An arginine on a loop of the target, a Bacillus PadR family transcriptional regulator, sits against CDR3 of the starting nanobody. The rest of the site is mostly helical and exposes two tyrosines, a methionine and a proline. Every statement about binding here is inferred from computed structures, and nothing has been measured.

Target sequence: MDIVEEIQLLKNKDMDQLTDPAYYILLSVLEARHGYAIMQYVEEISDGEFTVGPATLYTLVKKLEKANLVALLESGDDRRKTYKATEKGESILRSEIERRSRIVEHGKHAFQLLKEKEKSEKKER

Starting nanobody: QVQLVESGGGLVQPGGRLRLSCAASGFTSSIKMMQWYRQSPGTERELVAAIQMKNGKPDYGDSVKGRFTISRDNAKTTVYLEMNSLKPEDTATYYCSAVTEDEDYWGRGTQVTVSS

Computed backbone of the complex, before any changes:
């Protein structure tokens, strides 16, 4: 990889903040999975909150593969397409999990401050 | 001796209609999903439509939404692709695919050509 491509990857923000479908697809291929199994896994781990149709799956997997976050593994006899997260994909996913965790904590803190302010205002009366 | 046989392809004018069929036979495992893909020379294979065999729920690629309809027969052995308002860019070899728990299967394809 030449220096120009490395600079583009460092400045590429298309996959810095994952959409929810992309996030769940990347989770589902931490272990090697084929397309139908990915769809099943996403629905299962989200308790049915998210489902991914075959067309969306096809599009997002191609995007993730192009970004080198997912790799296509050659399957055996039937040549079924099986995907697995790359080391880069796993790293991006870990960063995204931390980002989402921080955003959640910011929200919880804001509501705690609001609750404390309401108690203080009641006490004045 | 699993077979997927596509039929219904042909030459049609822009704005025309075609109906593709894919007959499945010889399967020992239940088919979970059937799909239509297409490929033009020099391009990547593209998902066109899919149908889940359990509930009949369809899904479509953006380029064909509103123009194409996937359906299945009551015996769940044949799927169809109704293609309306055909455009020159729909010209491709169309492939049927069947997804089971263990394997994906592919037909040999049928040619659709949209040209005046």
């Amino acid at each position: 990889m030449d220096i120009v491509e490395e600079i583009q990857l460092l400045k590429n923000k298309d996959m810095d903040q994952l959409t929810d479908p992309a996030y769940y697809i990347l989770l589902s291929v931490l272990e090697a999975r084929h397309g139908y199994a990915i769809m099943q896994y996403v629905e299962e781990i989200s308790d049915g909150e998210f489902t991914v149709g075959p067309a969306t799956l096809y599009t997002l997997v191609k995007k993730l593969e192009k970004a080198n976050l997912v790799a296509l593994l050659e399957s055996g006899d039937d040549r079924r397409k099986t995907y697995k997260a790359t080391e880069k994909g796993e790293s991006i996913l870990r960063s995204e999990i931390e980002r989402r965790s921080r955003i959640v904590e910011h929200g919880k803190h804001a509501f705690q401050l609001l609750k404390e302010k309401e108690k203080s205002e009641k006490k004045e009366r | 001796q699993v077979q997927l046989v596509e039929s219904g392809g042909g030459l049609v004018q822009p704005g025309g209609r075609l109906r593709l069929s894919c007959a499945a036979s010889g399967f020992t495992s239940s088919i979970k999903m059937m799909q239509w893909y297409r490929q033009s020379p020099g391009t990547e294979r593209e998902l066109v439509a899919a149908i889940q065999m359990k509930n009949g729920k369809p899904d479509y690629g953006d380029s064909v939404k509103g123009r194409f309809t996937i359906s299945r027969d009551n015996a769940k052995t044949t799927v169809y692709l109704e293609m309306n308002s055909l455009k020159p860019e729909d010209t491709a070899t169309y492939y049927c695919s069947a997804v089971t728990e263990d394997e994906d299967y592919w037909g040999r394809g049928t040619q659709v050509t949209v040209s005046s």

Numbering is sequential along each chain and follows no antibody scheme. Initially, binder residues 100 to 103 make backbone hydrogen bonds to the target's R80, while CDR1, CDR2 and the framework cover the target's Y36, M39, P54 and Y58. All edits are to the binder.

The first variant combines A50T and D104P. A50, in CDR2, rests on the target's P54, and D104, in CDR3, forms a salt bridge with its R80. This binder is predicted to bind far more loosely than the start, and it has no reliable pose. Proline removes a charge and constrains the backbone, while threonine may crowd P54.

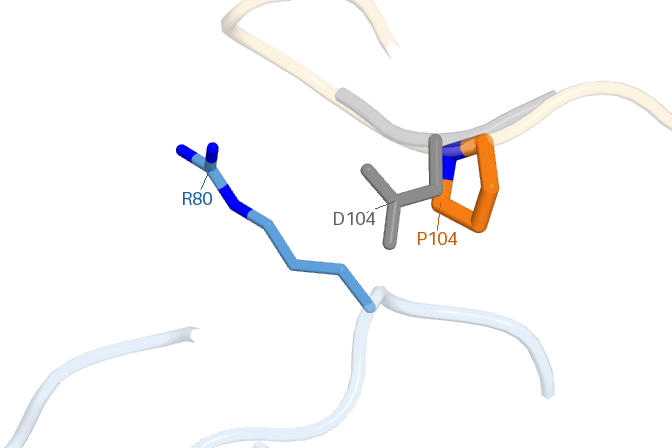
D104P beside the target's R80, with the old side chain gray, the new one orange and target residues blue. These views use one predicted model apiece and draw its polar contacts as dashes; a bond that most other predictions lack is treated as absent in the text.

V99F, D102A and E103D all alter CDR3, where V99 touches the target's Y36 and the other two bond to its R80 through the backbone. Their predicted effect is to reduce binding. The placement becomes uncertain, perhaps because the loop changes shape.

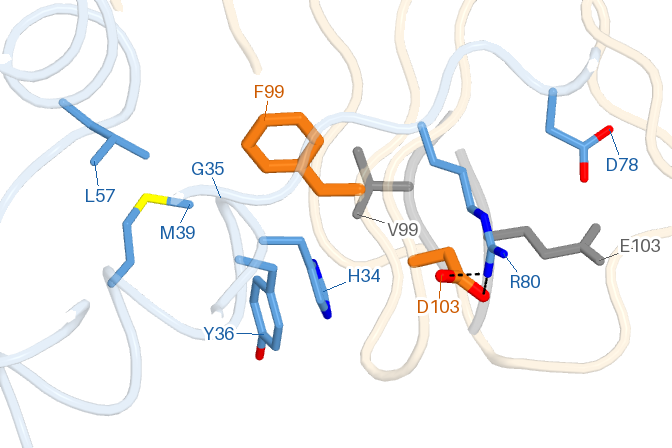
V99F and E103D with the target's H34, Y36 and R80.

A50D, D59S and E103L change a contact with the target's P54, a CDR2 aspartate that covers its G53 to A55 and hydrogen-bonds to the A55 backbone, and a link to its R80. The modelled complex binds much less tightly than the best design so far, with no settled geometry. A charge against the nonpolar proline ring is one plausible cost.

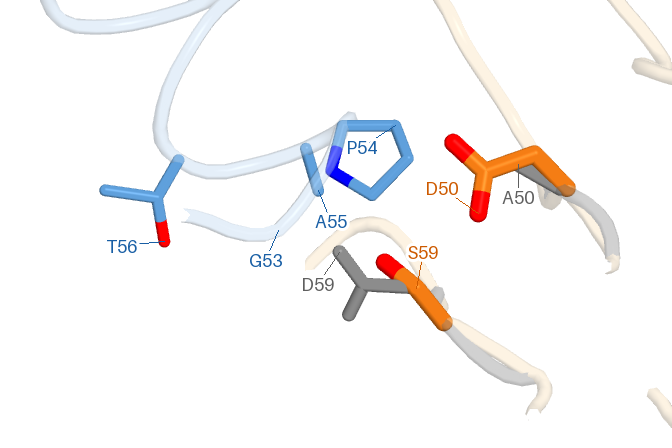
D59S and A50D, overlaid on the earlier pose, with the target's G53 to T56.

M33I, V99W and T100Y replace residues that meet the target's M39 and P54, its Y36 and its R80, respectively. The change greatly hurts predicted binding. Without a dependable pose, the loss cannot be assigned to any one side chain.

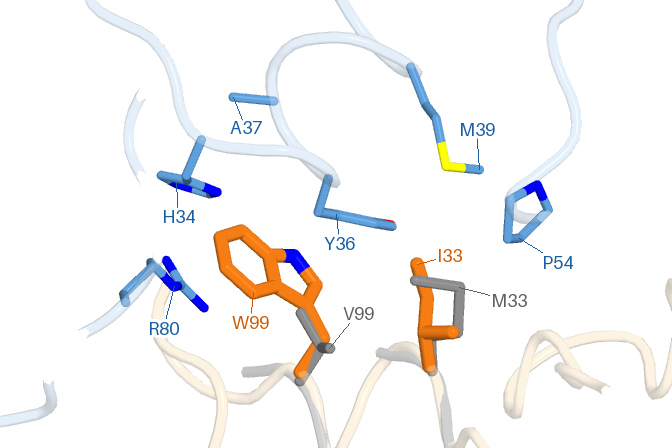
V99W and M33I, overlaid on the earlier pose, with the target's Y36, M39 and P54.

K32L alters a CDR1 lysine lying on the target's Y36, and D104R reverses the charge facing its R80. Computed binding after these edits is reduced. No clear pose emerges, though repulsion between the two arginines is a reasonable suspect.

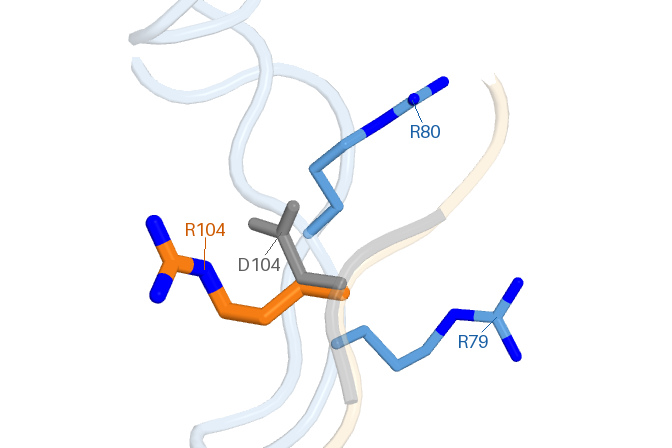
D104R with the target's R79 and R80.

K32F and D104G address the same contacts with the target's Y36 and R80. This binder is expected to hold the target far more loosely, and its position is unresolved. Glycine cannot form the salt bridge and may make CDR3 more flexible.

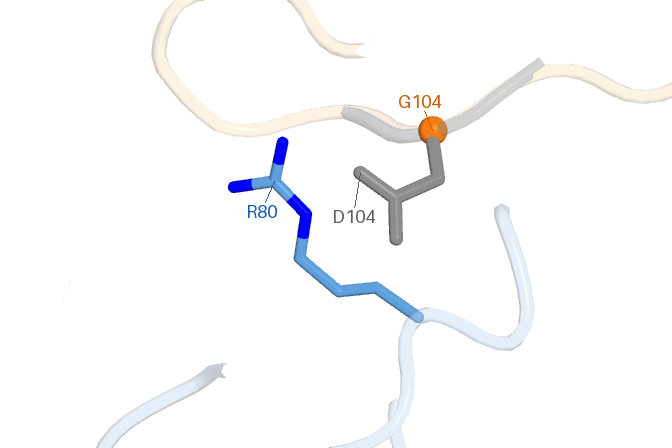
D104G, overlaid on the earlier pose, with the target's R80.

D59N, T100V and D104G affect the hydrogen bond to the target's A55 and both kinds of link to its R80. What they do in the model is sharply reduce binding. The pose is unreliable, and the loss of two acidic groups may contribute.

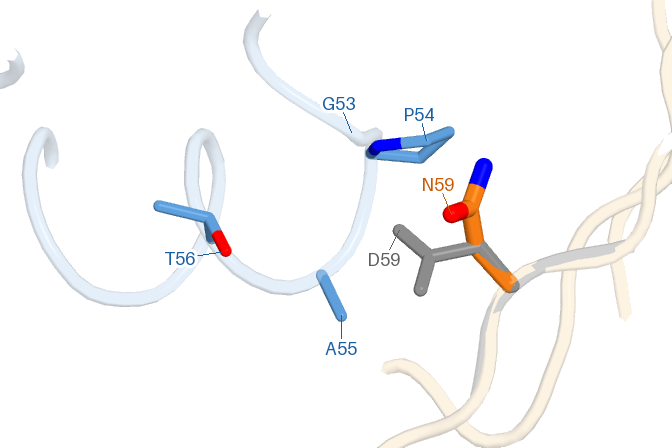
D59N, overlaid on the earlier pose, with the target's G53 to T56.

D59F and D104W put aromatic rings in place of the aspartates at the target's A55 and R80. The complex is predicted to be much weaker than with the best design so far, and has no defined arrangement. Neither ring can reproduce the polar interactions of a carboxylate.

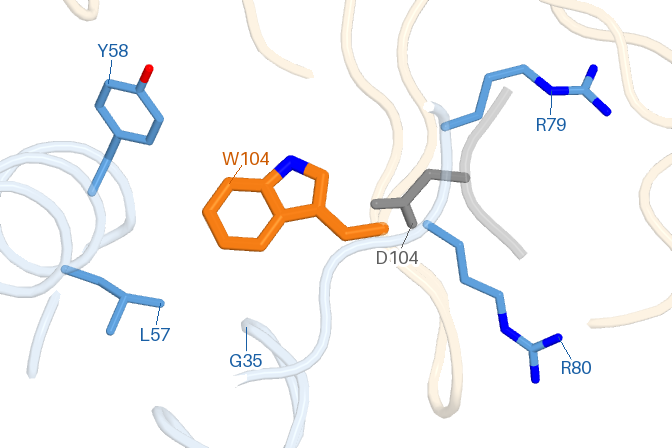
D104W with the target's Y58, R79 and R80.

E103R and D104W replace neighbouring acids that both contact the target's R80. The pair strongly hurts computed binding and leaves the docking uncertain. A more positive CDR3 probably suits the target's R79, R80 and K81 poorly.

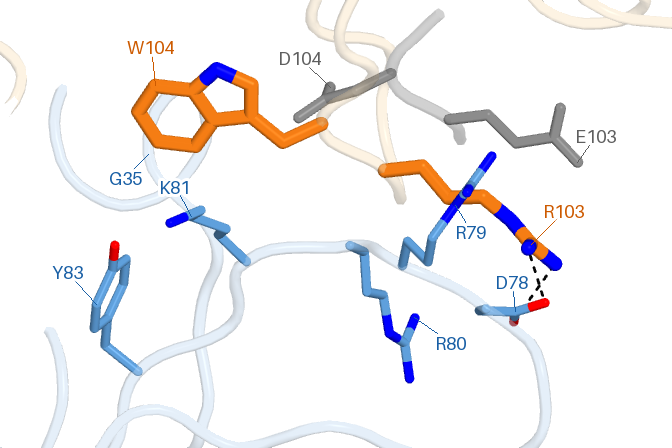
D104W and E103R with the target's D78 to K81.

D59G, V99R and T100F change contacts with the target's A55, Y36 and R80. Predicted binding afterwards is greatly reduced, with no trustworthy pose. Glycine deletes the side chain that bonded to A55, although the other edits may matter as much.

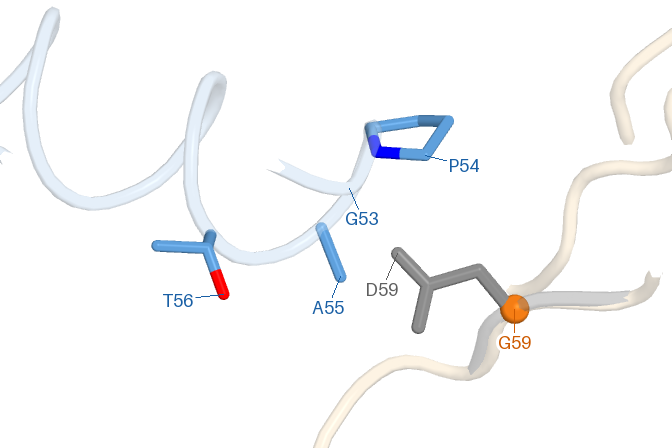
D59G, overlaid on the earlier pose, with the target's G53 to T56.

K32R, D59A and E101Q edit the residues at the target's Y36, A55 and R80. This variant is modelled to bind far more loosely, again without a firm placement. The first and third swaps are chemically mild, which puts suspicion on D59A without isolating it.

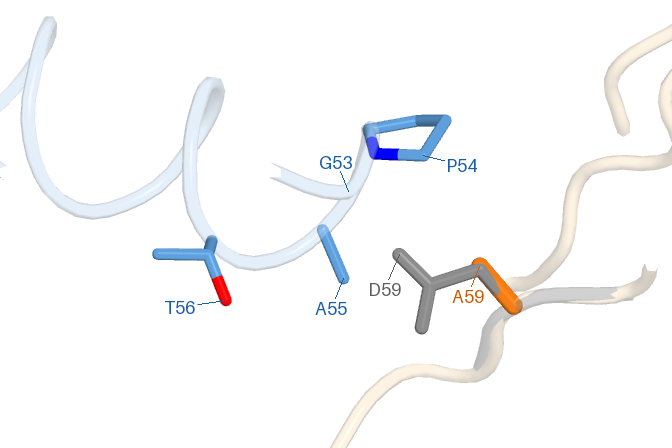
D59A, overlaid on the earlier pose, with the target's G53 to T56.

K32W and E103Y introduce aromatics where lysine meets the target's Y36 and the glutamate backbone meets its R80. Their expected effect is to reduce binding. The predicted structure is too uncertain to show why.

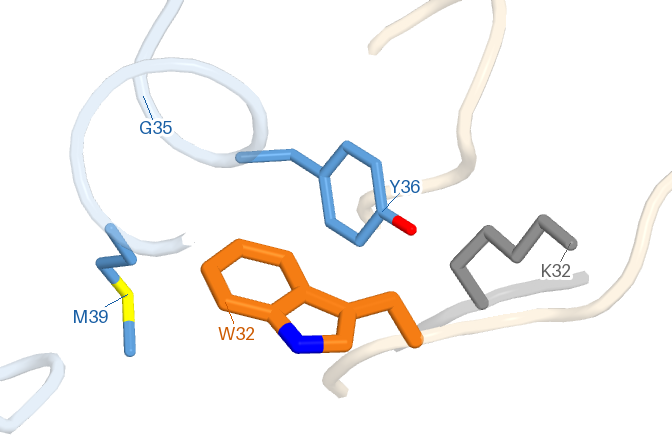
K32W with the target's G35, Y36 and M39.

Q52F, V99W and D104E replace a CDR2 glutamine that only grazes the target's M39, the valine on its Y36 and the aspartate paired with its R80. The complex is predicted to bind more tightly than that of the best design so far, and all three edits are carried forward.

F52 lies against the target's Y36, M39 and P54, and W99 spans its H34, G35, Y36 and L57. The longer E104 reaches the target's H34 for a hydrogen bond and its K81 for a salt bridge, and pairs backbone to backbone with its R79. The binder's D102 now forms a salt bridge with R80. The rings probably fill a hydrophobic patch that smaller residues left open. However, V99W also appeared in a much weaker predicted variant, so credit belongs to the combination.

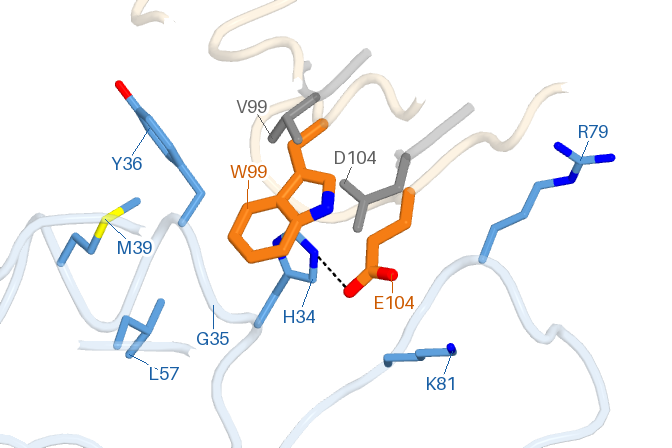
V99W and D104E with the target's H34, Y36, L57, R79 and K81.

Q35V changes a CDR1 residue with no persistent target contact. It comes with E103L, at a glutamate that now lies on the target's R79 and R80, forming a salt bridge with R80 but sitting near the target's acidic D77. The change helps predicted binding, and both edits are kept.

L103 retains the packing on both arginines, while V35 also stays clear of the target. The binder's D102 gains contact with the target's H34, as W99 loses its contact and E104 its hydrogen bond there. Relief of repulsion from D77 may outweigh the lost salt bridge. An indirect effect of V35 remains possible, and E103L did not rescue the earlier variant carrying A50D and D59S.

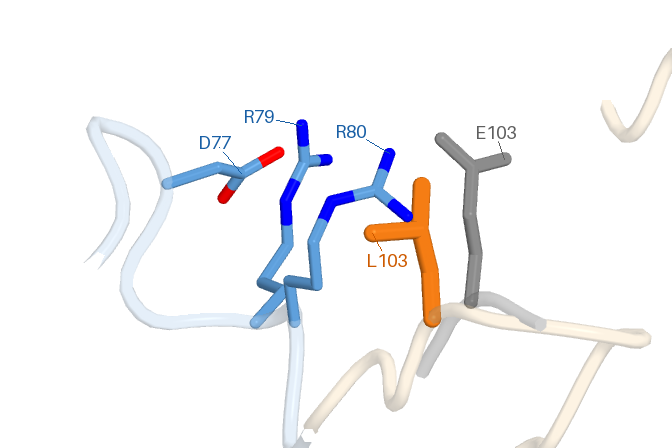
E103L with the target's D77, R79 and R80.

F52K and E104R replace the ring on the target's Y36, M39 and P54 and the glutamate along its R79 and K81. Predicted binding after these edits is greatly reduced, and the pose is no longer reliable. Both add positive charge, probably unwelcome on a hydrophobic patch and beside a basic loop.

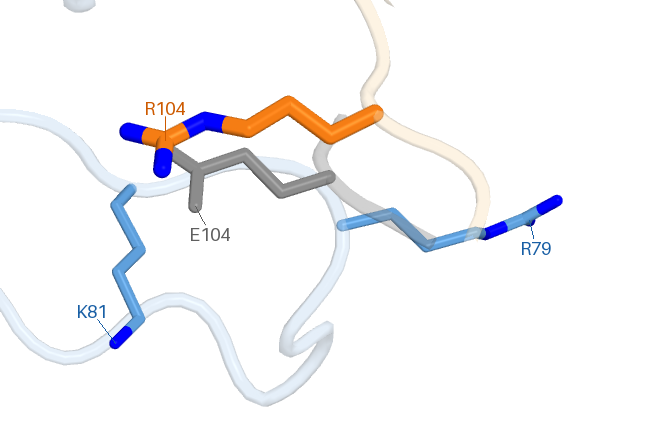
E104R with the target's R79 and K81.

M33V, D59H and E104D alter contacts with the target's M39 and P54, its P54 and A55, and its R79 and K81. This binder is computed to bind far more loosely than the best design so far. V33 shifts to the target's Y36, H59 keeps P54 but loses the A55 hydrogen bond, and D104 only brushes the loop. The binder's D102 also loses its salt bridge, and its R45 approaches the like-charged target K81. The shorter side chains and the missing hydrogen bond may together let the interface slip.

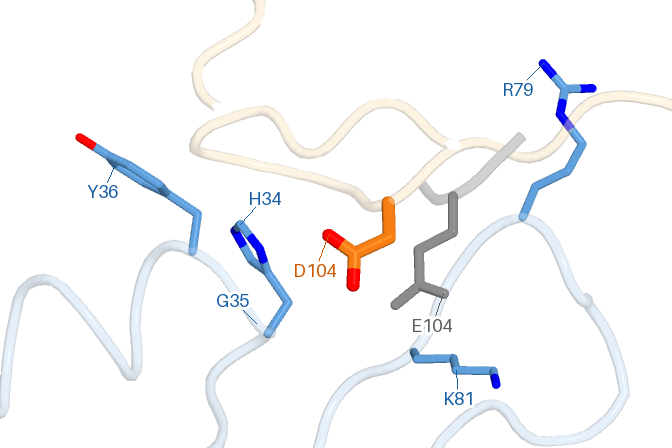
E104D with the target's H34, R79 and K81.

A50V and F52Y enlarge two CDR2 residues on the target's P54, the second of which also touches its Y36 and M39. Their modelled effect is a large drop in binding. Both still meet P54, but Y52 loses Y36 and M39. The binder's D59 loses its hydrogen bond, and its D102 trades the R80 salt bridge for a backbone bond. This region seems to have little room for extra methyl or hydroxyl groups.

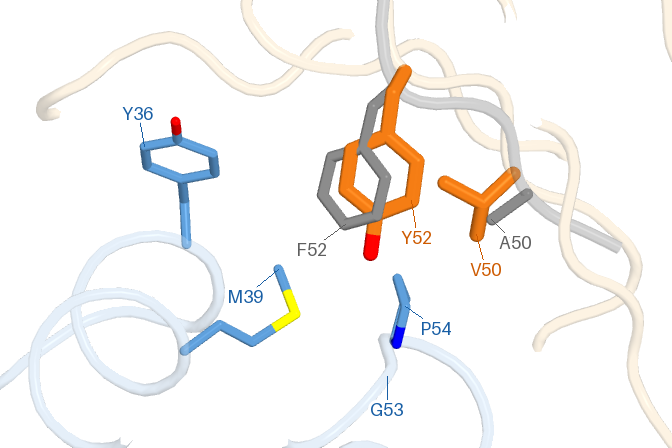
F52Y and A50V with the target's Y36, M39 and P54.

The best design overall carries Q35V, Q52F, V99W, E103L and D104E. It has a confidently modelled interface and is predicted to bind far better than the start.

Final sequence: QVQLVESGGGLVQPGGRLRLSCAASGFTSSIKMMVWYRQSPGTERELVAAIFMKNGKPDYGDSVKGRFTISRDNAKTTVYLEMNSLKPEDTATYYCSAWTEDLEYWGRGTQVTVSS

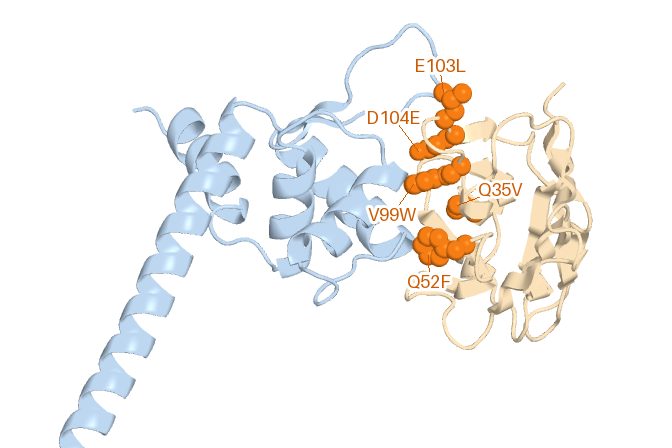
The final complex, with the target pale blue, the binder pale orange and side chains that differ from the start as orange spheres.

Against this target, the predictions favor nonpolar coverage of its Y36, M39 and P54, supplied by the binder's F52, W99 and M33, with K32 alongside Y36 and a small A50 against P54. They also favor the binder's D59, which hydrogen-bonds to the target's A55 backbone. Every variant replacing A50 or D59 fares much worse, though always with other edits. In the unedited framework, Y37 and L47 rest on the target's Y58, and E44 pairs with its K66.

At the target's basic loop, the favored CDR3 offers D102 to R80, a neutral L103 across R79 and R80, and E104 along R79 and K81. The predictions argue against positive charge at binder positions 52, 103 and 104, extra bulk at 50, a hydroxyl on the ring at 52, and removing or shortening the acid at 104. Because no edit is tested alone, these preferences are best supported as a set.